A valine on a helix, set between polar and charged neighbours, offered a hydrophobic foothold on small ribosomal subunit protein bS6 from Candidatus Caldatribacterium. The site ran from this helix onto an adjacent strand, and the binder was a nanobody, numbered here sequentially along its chain. All structures and binding effects below were computed, and none was measured.

Target sequence: MQEYELGVVIRPTLTEDGVQSVVEKLKNTIVDQGGVVNAVDFWGKRRLAYPIEKQREGYYVFLRFAISPRNVAEVSRVVRYTEDILRHILVKEEKARSKEKPQAPEEAEVQALTGERETDVPTQSE

Starting nanobody: QVQLQESGGGLVQAGGSLRLSCAASGSIAGFRQLTWYRQAPGKQREWVATMNYNGATYYASSVEGRFTLSRDNAKNTVYLQMNSLKPEDTAVYYCNLWESNRDYWGQGTQVTVSS

In silico complex, binder last:
Amino acid sequence: MQEYELGVVIRPTLTEDGVQSVVEKLKNTIVDQGGVVNAVDFWGKRRLAYPIEKQREGYYVFLRFAISPRNVAEVSRVVRYTEDILRHILVKEEKARSKEKPQAPEEAEVQALTGERETDVPTQSE
Amino acid sequence: QVQLQESGGGLVQAGGSLRLSCAASGSIAGFRQLTWYRQAPGKQREWVATMNYNGATYYASSVEGRFTLSRDNAKNTVYLQMNSLKPEDTAVYYCNLWESNRDYWGQGTQVTVSS
């Protein structure tokens, strides 16, 4: 299995229970695909660099998990079709782990999470 | 409601072994993940090992090869066999059982590894 980190920006208009429900949906998806969830980090509500869908804030949550690479695309698909998720980034974890996250994605990754830029990668997105 | 009680911690010399137990007050057969975490003083809680519902196991790189996770559904108990212990393994160890929308946590058991 390969290790990944999924960062999501969740709609700020949800209650805390709503945010938890989104996260539980993602955890269940990972486990249903034969993966294991290693960690869930809630960073709380944060201001966005730019508005996404008229939202100026979002709940930042990071999930670390292991899954077969052939099954990770389904996790990405579920994330893309979850309307309460404004943005996401999925990153393959490196073996040389830092105790910090790969920083709240470097500037470019943060921009991807804010929705100003691009399609999310899984890199094989063609 | 399921209650969890960890046991088996204690003081051990480096290179030694301990077996931690997590006894549940109810059935563990339906849980989706069975996880051990640990927390040393002044540090963040660290993931140690997870078993998913189909028996697949996954370990943090710092413990892989030394720790073994197992379960006994008849006794409603999860085990962590810890071999070749190092002073860096000193922490309070917590058992977590997750079932879809519900997490259950034990109160923890102390493991102290002296050099």

That valine was the target's Val31. The binder's Arg32 and Gln33 in CDR1, Tyr53 in CDR2 and Trp98 in CDR3 all rested against it. Along the strand, the binder's Thr50 and Tyr58 met target Val36, and framework Trp47 met target Asn38. Each variant was built on, and compared with, the best design so far, called the baseline. All substitutions were in the binder.

Y53R+W98K underperformed severely in silico. Binder Trp98 had lain across the target's Glu24, Lys27, Asn28 and Val31, hydrogen-bonding to Glu24, and the variant had no reliable docking arrangement. Lysine could in principle pair with glutamate, but it lacks a broad ring. Exchanging two aromatics for cations probably stripped cover from Val31, though their shares of the loss were inseparable.

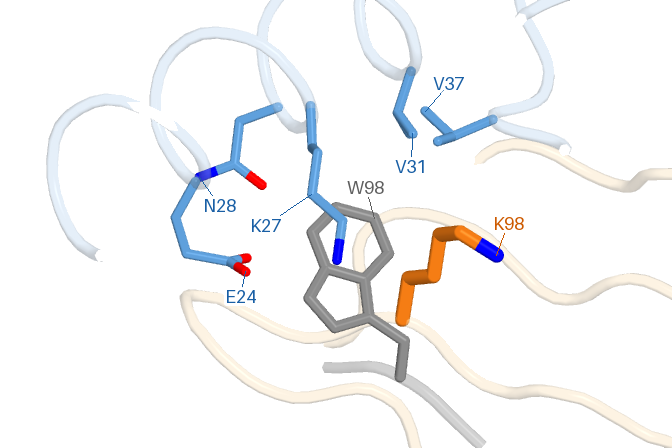
W98K beside target Glu24, Lys27, Asn28 and Val31, with the old side chain gray, the new one orange and target residues blue. In every panel, a dashed line is a polar contact in that particular model; the description keeps to bonds found in a majority of the models.

T50W+Y53F was predicted to be strongly deleterious, and the complex could no longer be modelled with confidence. Binder Thr50, in CDR2, had fitted against target Val36, where tryptophan may have been too bulky. Y53F removed only a hydroxyl from the ring next to target Val31, seemingly the milder change.

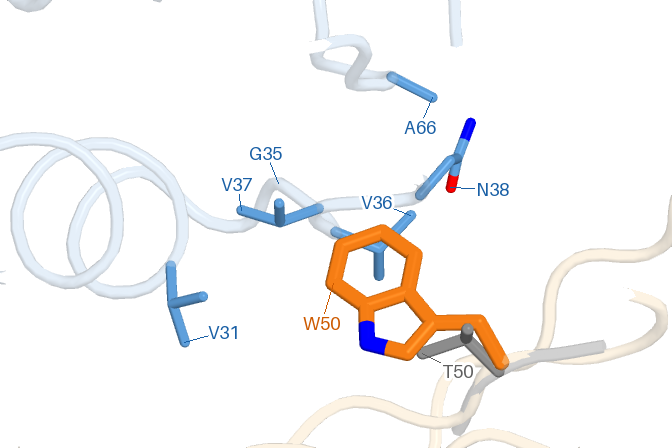
T50W, overlaid on the earlier pose, near target Val36, Val37 and Asn38.

R32K+S100A was expected to reduce affinity sharply. Binder Arg32 had formed a salt bridge with target Asp32, hydrogen-bonded to Asn28 and leaned on Val31, whereas Ser100 in CDR3 only grazed target Glu24. No dependable binding geometry remained. Lysine keeps the charge, but perhaps could not bridge several partners as arginine's flat guanidinium group can.

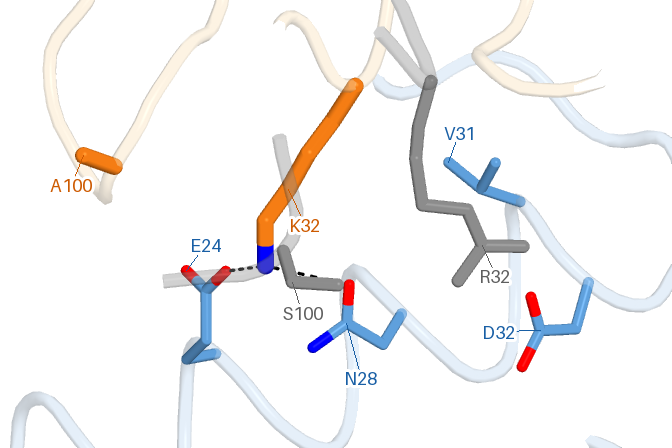
R32K and S100A with target Glu24, Asn28, Val31 and Asp32.

Q33R+T50S fell far below the baseline in silico, leaving the nanobody's placement uncertain. Binder Gln33 had nestled against target Val31 and Val37 and hydrogen-bonded to the Val37 backbone. A longer, charged arginine may have suited that spot poorly, while serine gave up the threonine methyl that could help cover target Val36.

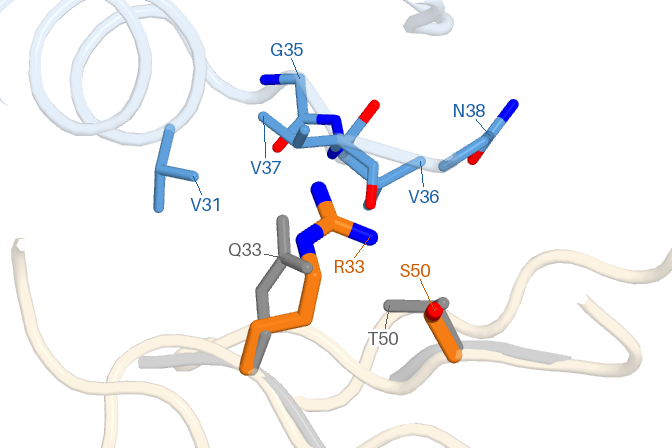
Q33R and T50S, overlaid on the earlier pose, near target Val31, Val36 and Val37.

For Q33L+N52G, the prediction was again strongly deleterious, with no trustworthy complex. Leucine might seem a good neighbour for valines, but its side chain cannot make the hydrogen bond from Gln33 to the target backbone. Binder Asn52, in CDR2, had only brushed target Gly34, Gly35 and Val36, although glycine could also have loosened the loop.

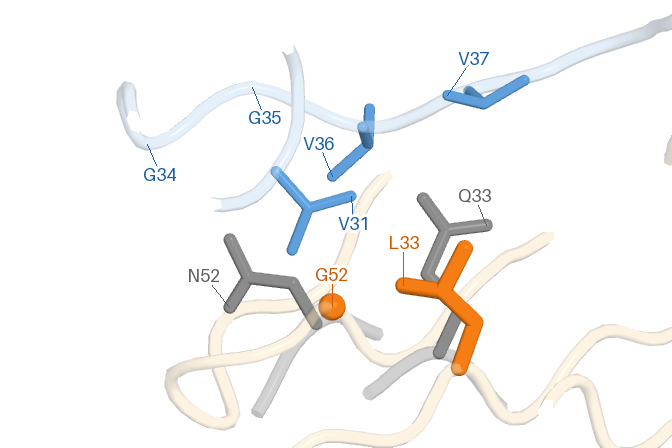
Q33L and N52G, overlaid on the earlier pose, near target Gly35, Val36 and Val37.

Y58W+D103K underperformed in silico, plainly but less severely. Binder Tyr58 had rested on target Met1 and Val36, and Asp103 in CDR3 had sat near the like-charged target Glu24. Reversing that charge looked reasonable, yet the model found no convincing fit. The larger ring may have crowded its site, or lysine may have been repelled by target Lys27.

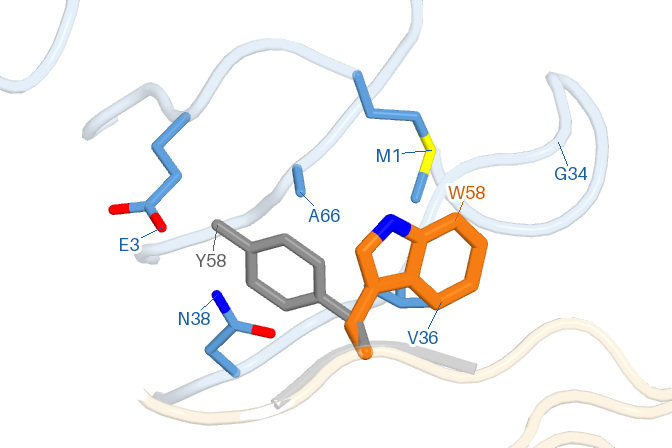
Y58W, overlaid on the earlier pose, near target Met1, Val36 and Asn38.

N52Q+Y58F was expected to enhance affinity greatly, and it became the baseline. One methylene longer than asparagine, binder Gln52 reached the backbone of target Gly35 and made a hydrogen bond. Phe58 kept the packing on target Met1 and Val36, nonpolar partners with little need for a hydroxyl. Elsewhere, binder Asn101 in CDR3 settled against target Glu24, while Gln33 and Tyr53 eased away from Val31. The new bond was a plausible source of the gain, but neither substitution was tested alone.

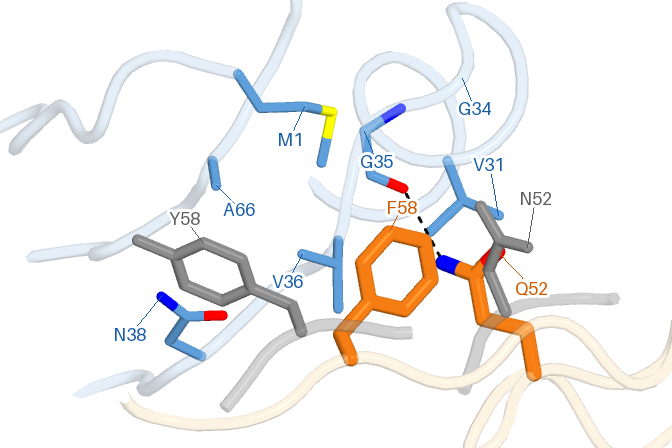
N52Q and Y58F with target Met1, Gly35 and Val36.

W98R+N101R was predicted to be highly deleterious. Both old residues had hydrogen-bonded to target Glu24, Asn101 through its own backbone, and the arginine variant could not be positioned reliably. As with W98K, the likely lesson was that a positive charge near Glu24 did not replace tryptophan's wide contact with the helix.

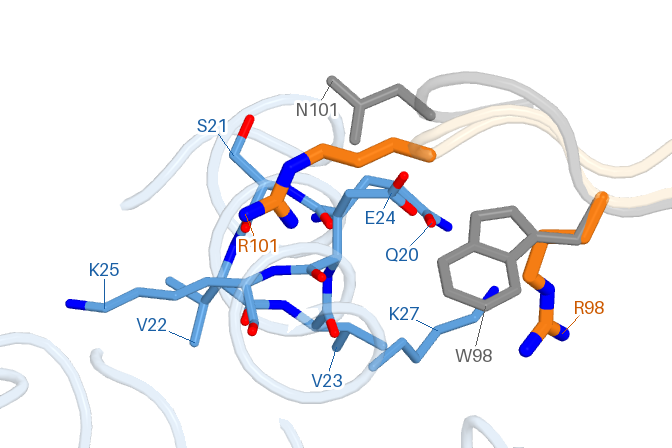
W98R and N101R, overlaid on the earlier pose, near target Glu24, Lys25 and Lys27.

Y53S+A56N outperformed the baseline in silico and replaced it. Binder Tyr53 had by then been only skimming target Val31, and Ser53 made no lasting contact. Neither alanine nor asparagine at position 56, also in CDR2, engaged the target steadily. The contacts did not explain the gain, but it suggested that the ring at position 53 had become dispensable.

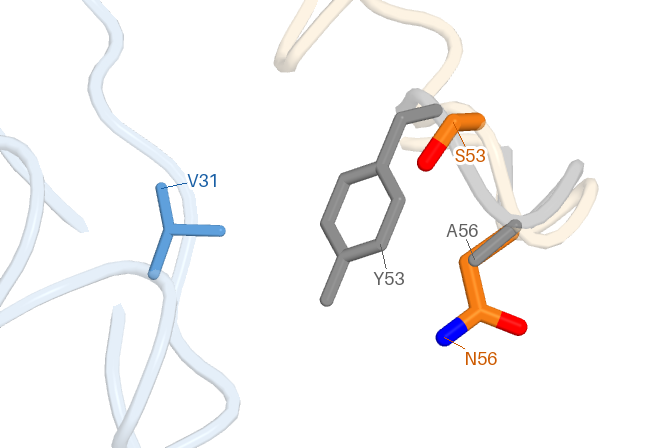
Y53S and A56N with target Val31.

R32F+Q33M was expected to cut affinity substantially, and its binding mode was unresolved. Both new side chains were hydrophobic, in keeping with the nearby target valines. However, they could supply neither Arg32's polar links to target Asn28 and Asp32 nor Gln33's bond to the Val37 backbone, which probably mattered more than added nonpolar surface.

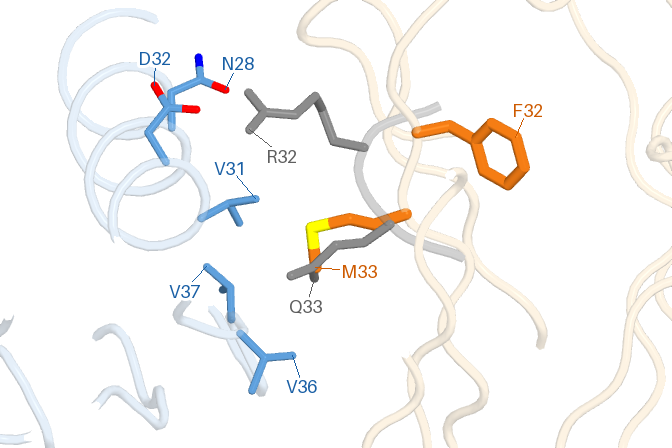
R32F and Q33M, overlaid on the earlier pose, near target Asn28, Asp32 and Val37.

Q33Y+Q52F underperformed by a wide margin in silico. The two binder glutamines had hydrogen-bonded to the target backbone at Val37 and Gly35, respectively, and without them no credible arrangement emerged. Rigid rings presumably could not approach the main chain as slender, flexible amides had.

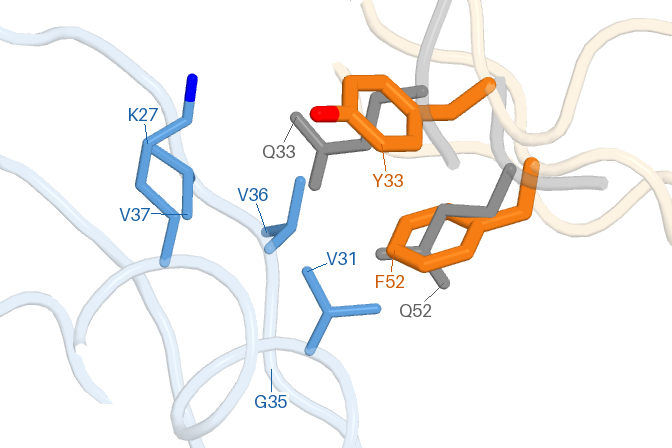
Q33Y and Q52F, overlaid on the earlier pose, near target Gly35, Val36 and Val37.

With R32E+S100T, predicted affinity dropped steeply and the docking became doubtful. Glutamate placed a negative charge where binder Arg32 had paired with target Asp32, probably turning attraction into repulsion. S100T was a modest change at the fringe of target Glu24, although position 100 was never varied on its own.

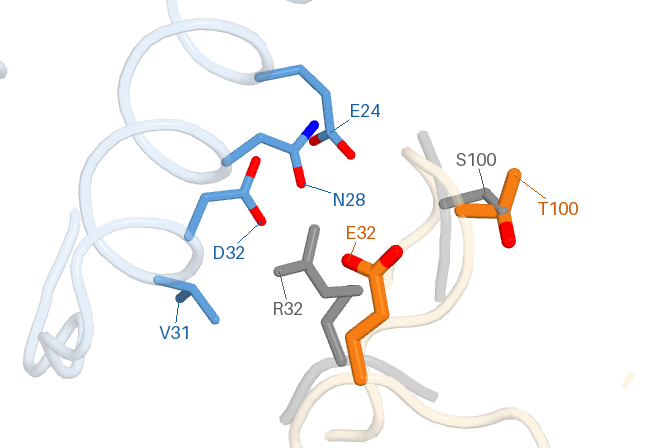
R32E and S100T, overlaid on the earlier pose, near target Glu24, Asn28 and Asp32.

T50I+F58L was predicted to be markedly deleterious. Binder Thr50 and Phe58 had shared target Val36, with Phe58 also covering Met1, and the variant yielded no well-defined complex. Both replacements were nonpolar, so this patch appeared to depend on shape, or on the threonine hydroxyl, as well as hydrophobicity.

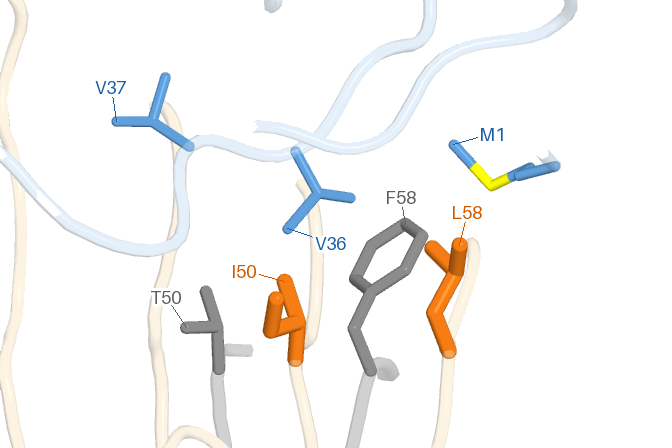
T50I and F58L with target Met1, Val36 and Val37.

S100P+D103N was predicted to be neutral and was not carried forward. Proline grazed target Glu24 much as serine had. Binder Asp103, which in this baseline formed a salt bridge with target Lys27, gave way to an asparagine that scarcely reached the lysine. That bridge may have contributed little, as is common for exposed ion pairs, unless proline offset its loss.

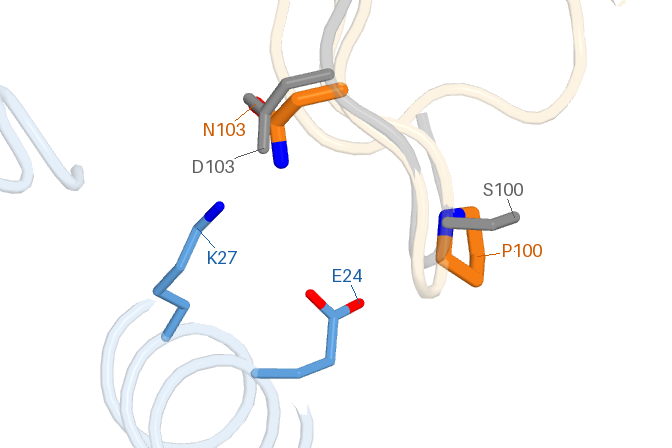
S100P and D103N with target Glu24 and Lys27.

Q52R+N101G underperformed heavily in silico. Binder Arg52 hydrogen-bonded to the backbone of target Gly34 instead of Gly35 and lay against Gly34 and Val36. Gly101 kept the backbone bond to target Glu24 but lost the packing. Binder Gln33 gained contact with Val36 and Ser100 bonded to Asn28, while Asp103 came near the like-charged Glu24. These additions may have reflected a shifted, less favourable fit.

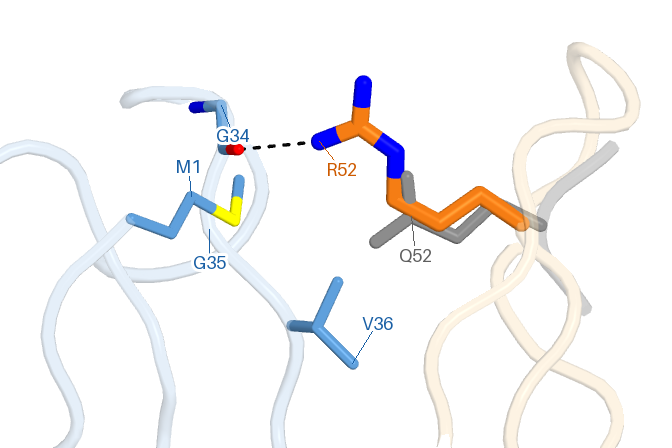
Q52R near target Gly34, Gly35 and Val36, with the old binder overlaid on the new pose.

E99L+N101G was predicted to be beneficial and became the baseline. Binder position 99, in CDR3, had no persistent target contact before or after, and Gly101 now only brushed target Glu24, without Asn101's bond or packing. The contacts offered no explanation, though removing a negative charge from a loop facing Glu24 might have helped. Because N101G appeared here too, Q52R was the likelier cause of the preceding loss.

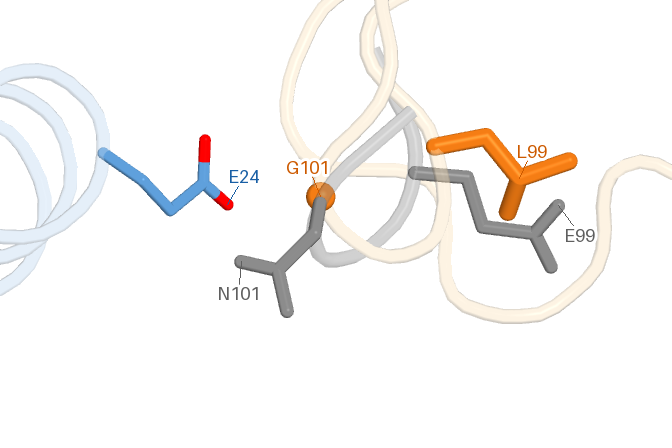
E99L and N101G with target Glu24.

Q52L+G101D was expected to reduce affinity drastically, and no secure binding position was found. Leucine could not maintain binder Gln52's hydrogen bond to the target Gly35 backbone, and aspartate introduced a negative charge close to target Glu24. Either could have accounted for the result.

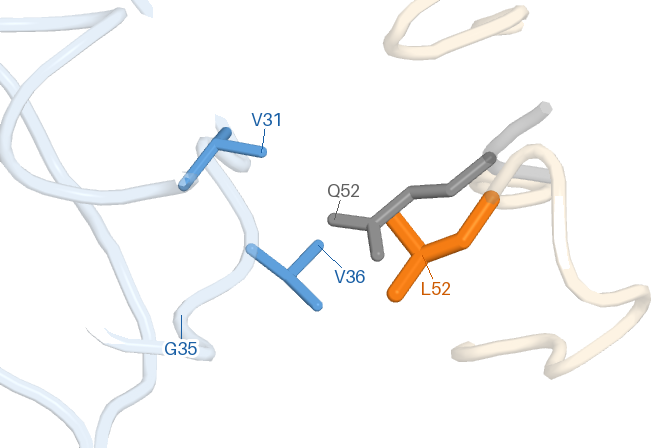
Q52L near target Val31, Gly35 and Val36.

The best design overall carried N52Q+Y53S+A56N+Y58F+E99L+N101G. It far outperformed the starting nanobody in silico, with a confidently modelled interface.

Final nanobody: QVQLQESGGGLVQAGGSLRLSCAASGSIAGFRQLTWYRQAPGKQREWVATMQSNGNTFYASSVEGRFTLSRDNAKNTVYLQMNSLKPEDTAVYYCNLWLSGRDYWGQGTQVTVSS

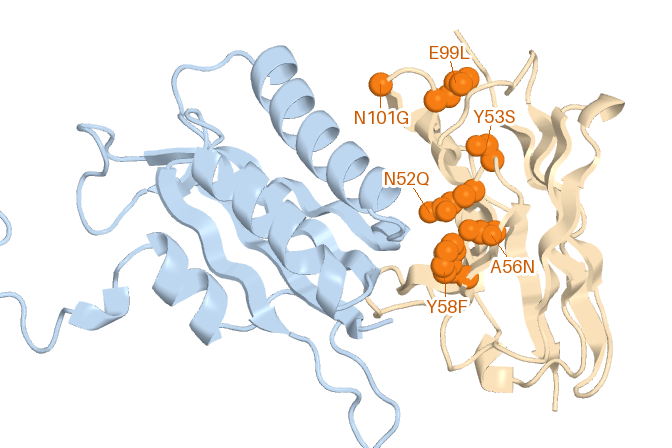
The final complex, with the target pale blue, the binder pale orange and side chains that differ from the start as orange spheres.

Against the target helix, the predictions favoured a broad tryptophan at binder position 98, spanning Glu24 to Val31, and an arginine at 32 for target Asn28 and Asp32. Along the strand and its preceding loop, they favoured glutamines at binder positions 33 and 52, bonding to the backbone of target Val37 and Gly35. The patch at target Met1 and Val36 suited a compact threonine at 50 and a phenylalanine at 58. In the final model, framework Tyr37 and Trp47 also met target Asn38, and framework Gln44 met target Gln103 and Ala104, but none of these was varied.

Binder positions 53, 56 and 99 to 101 appeared more accommodating, as did Asp103 despite its salt bridge to target Lys27. Since substitutions always came in pairs, individual preferences remained inferences. On balance, the predictions argued against trading Trp98 for a cation, replacing Arg32 even with lysine, swapping either backbone-binding glutamine for a hydrophobic or charged residue, reshaping the side chains over target Val36, or adding negative charge beside target Glu24.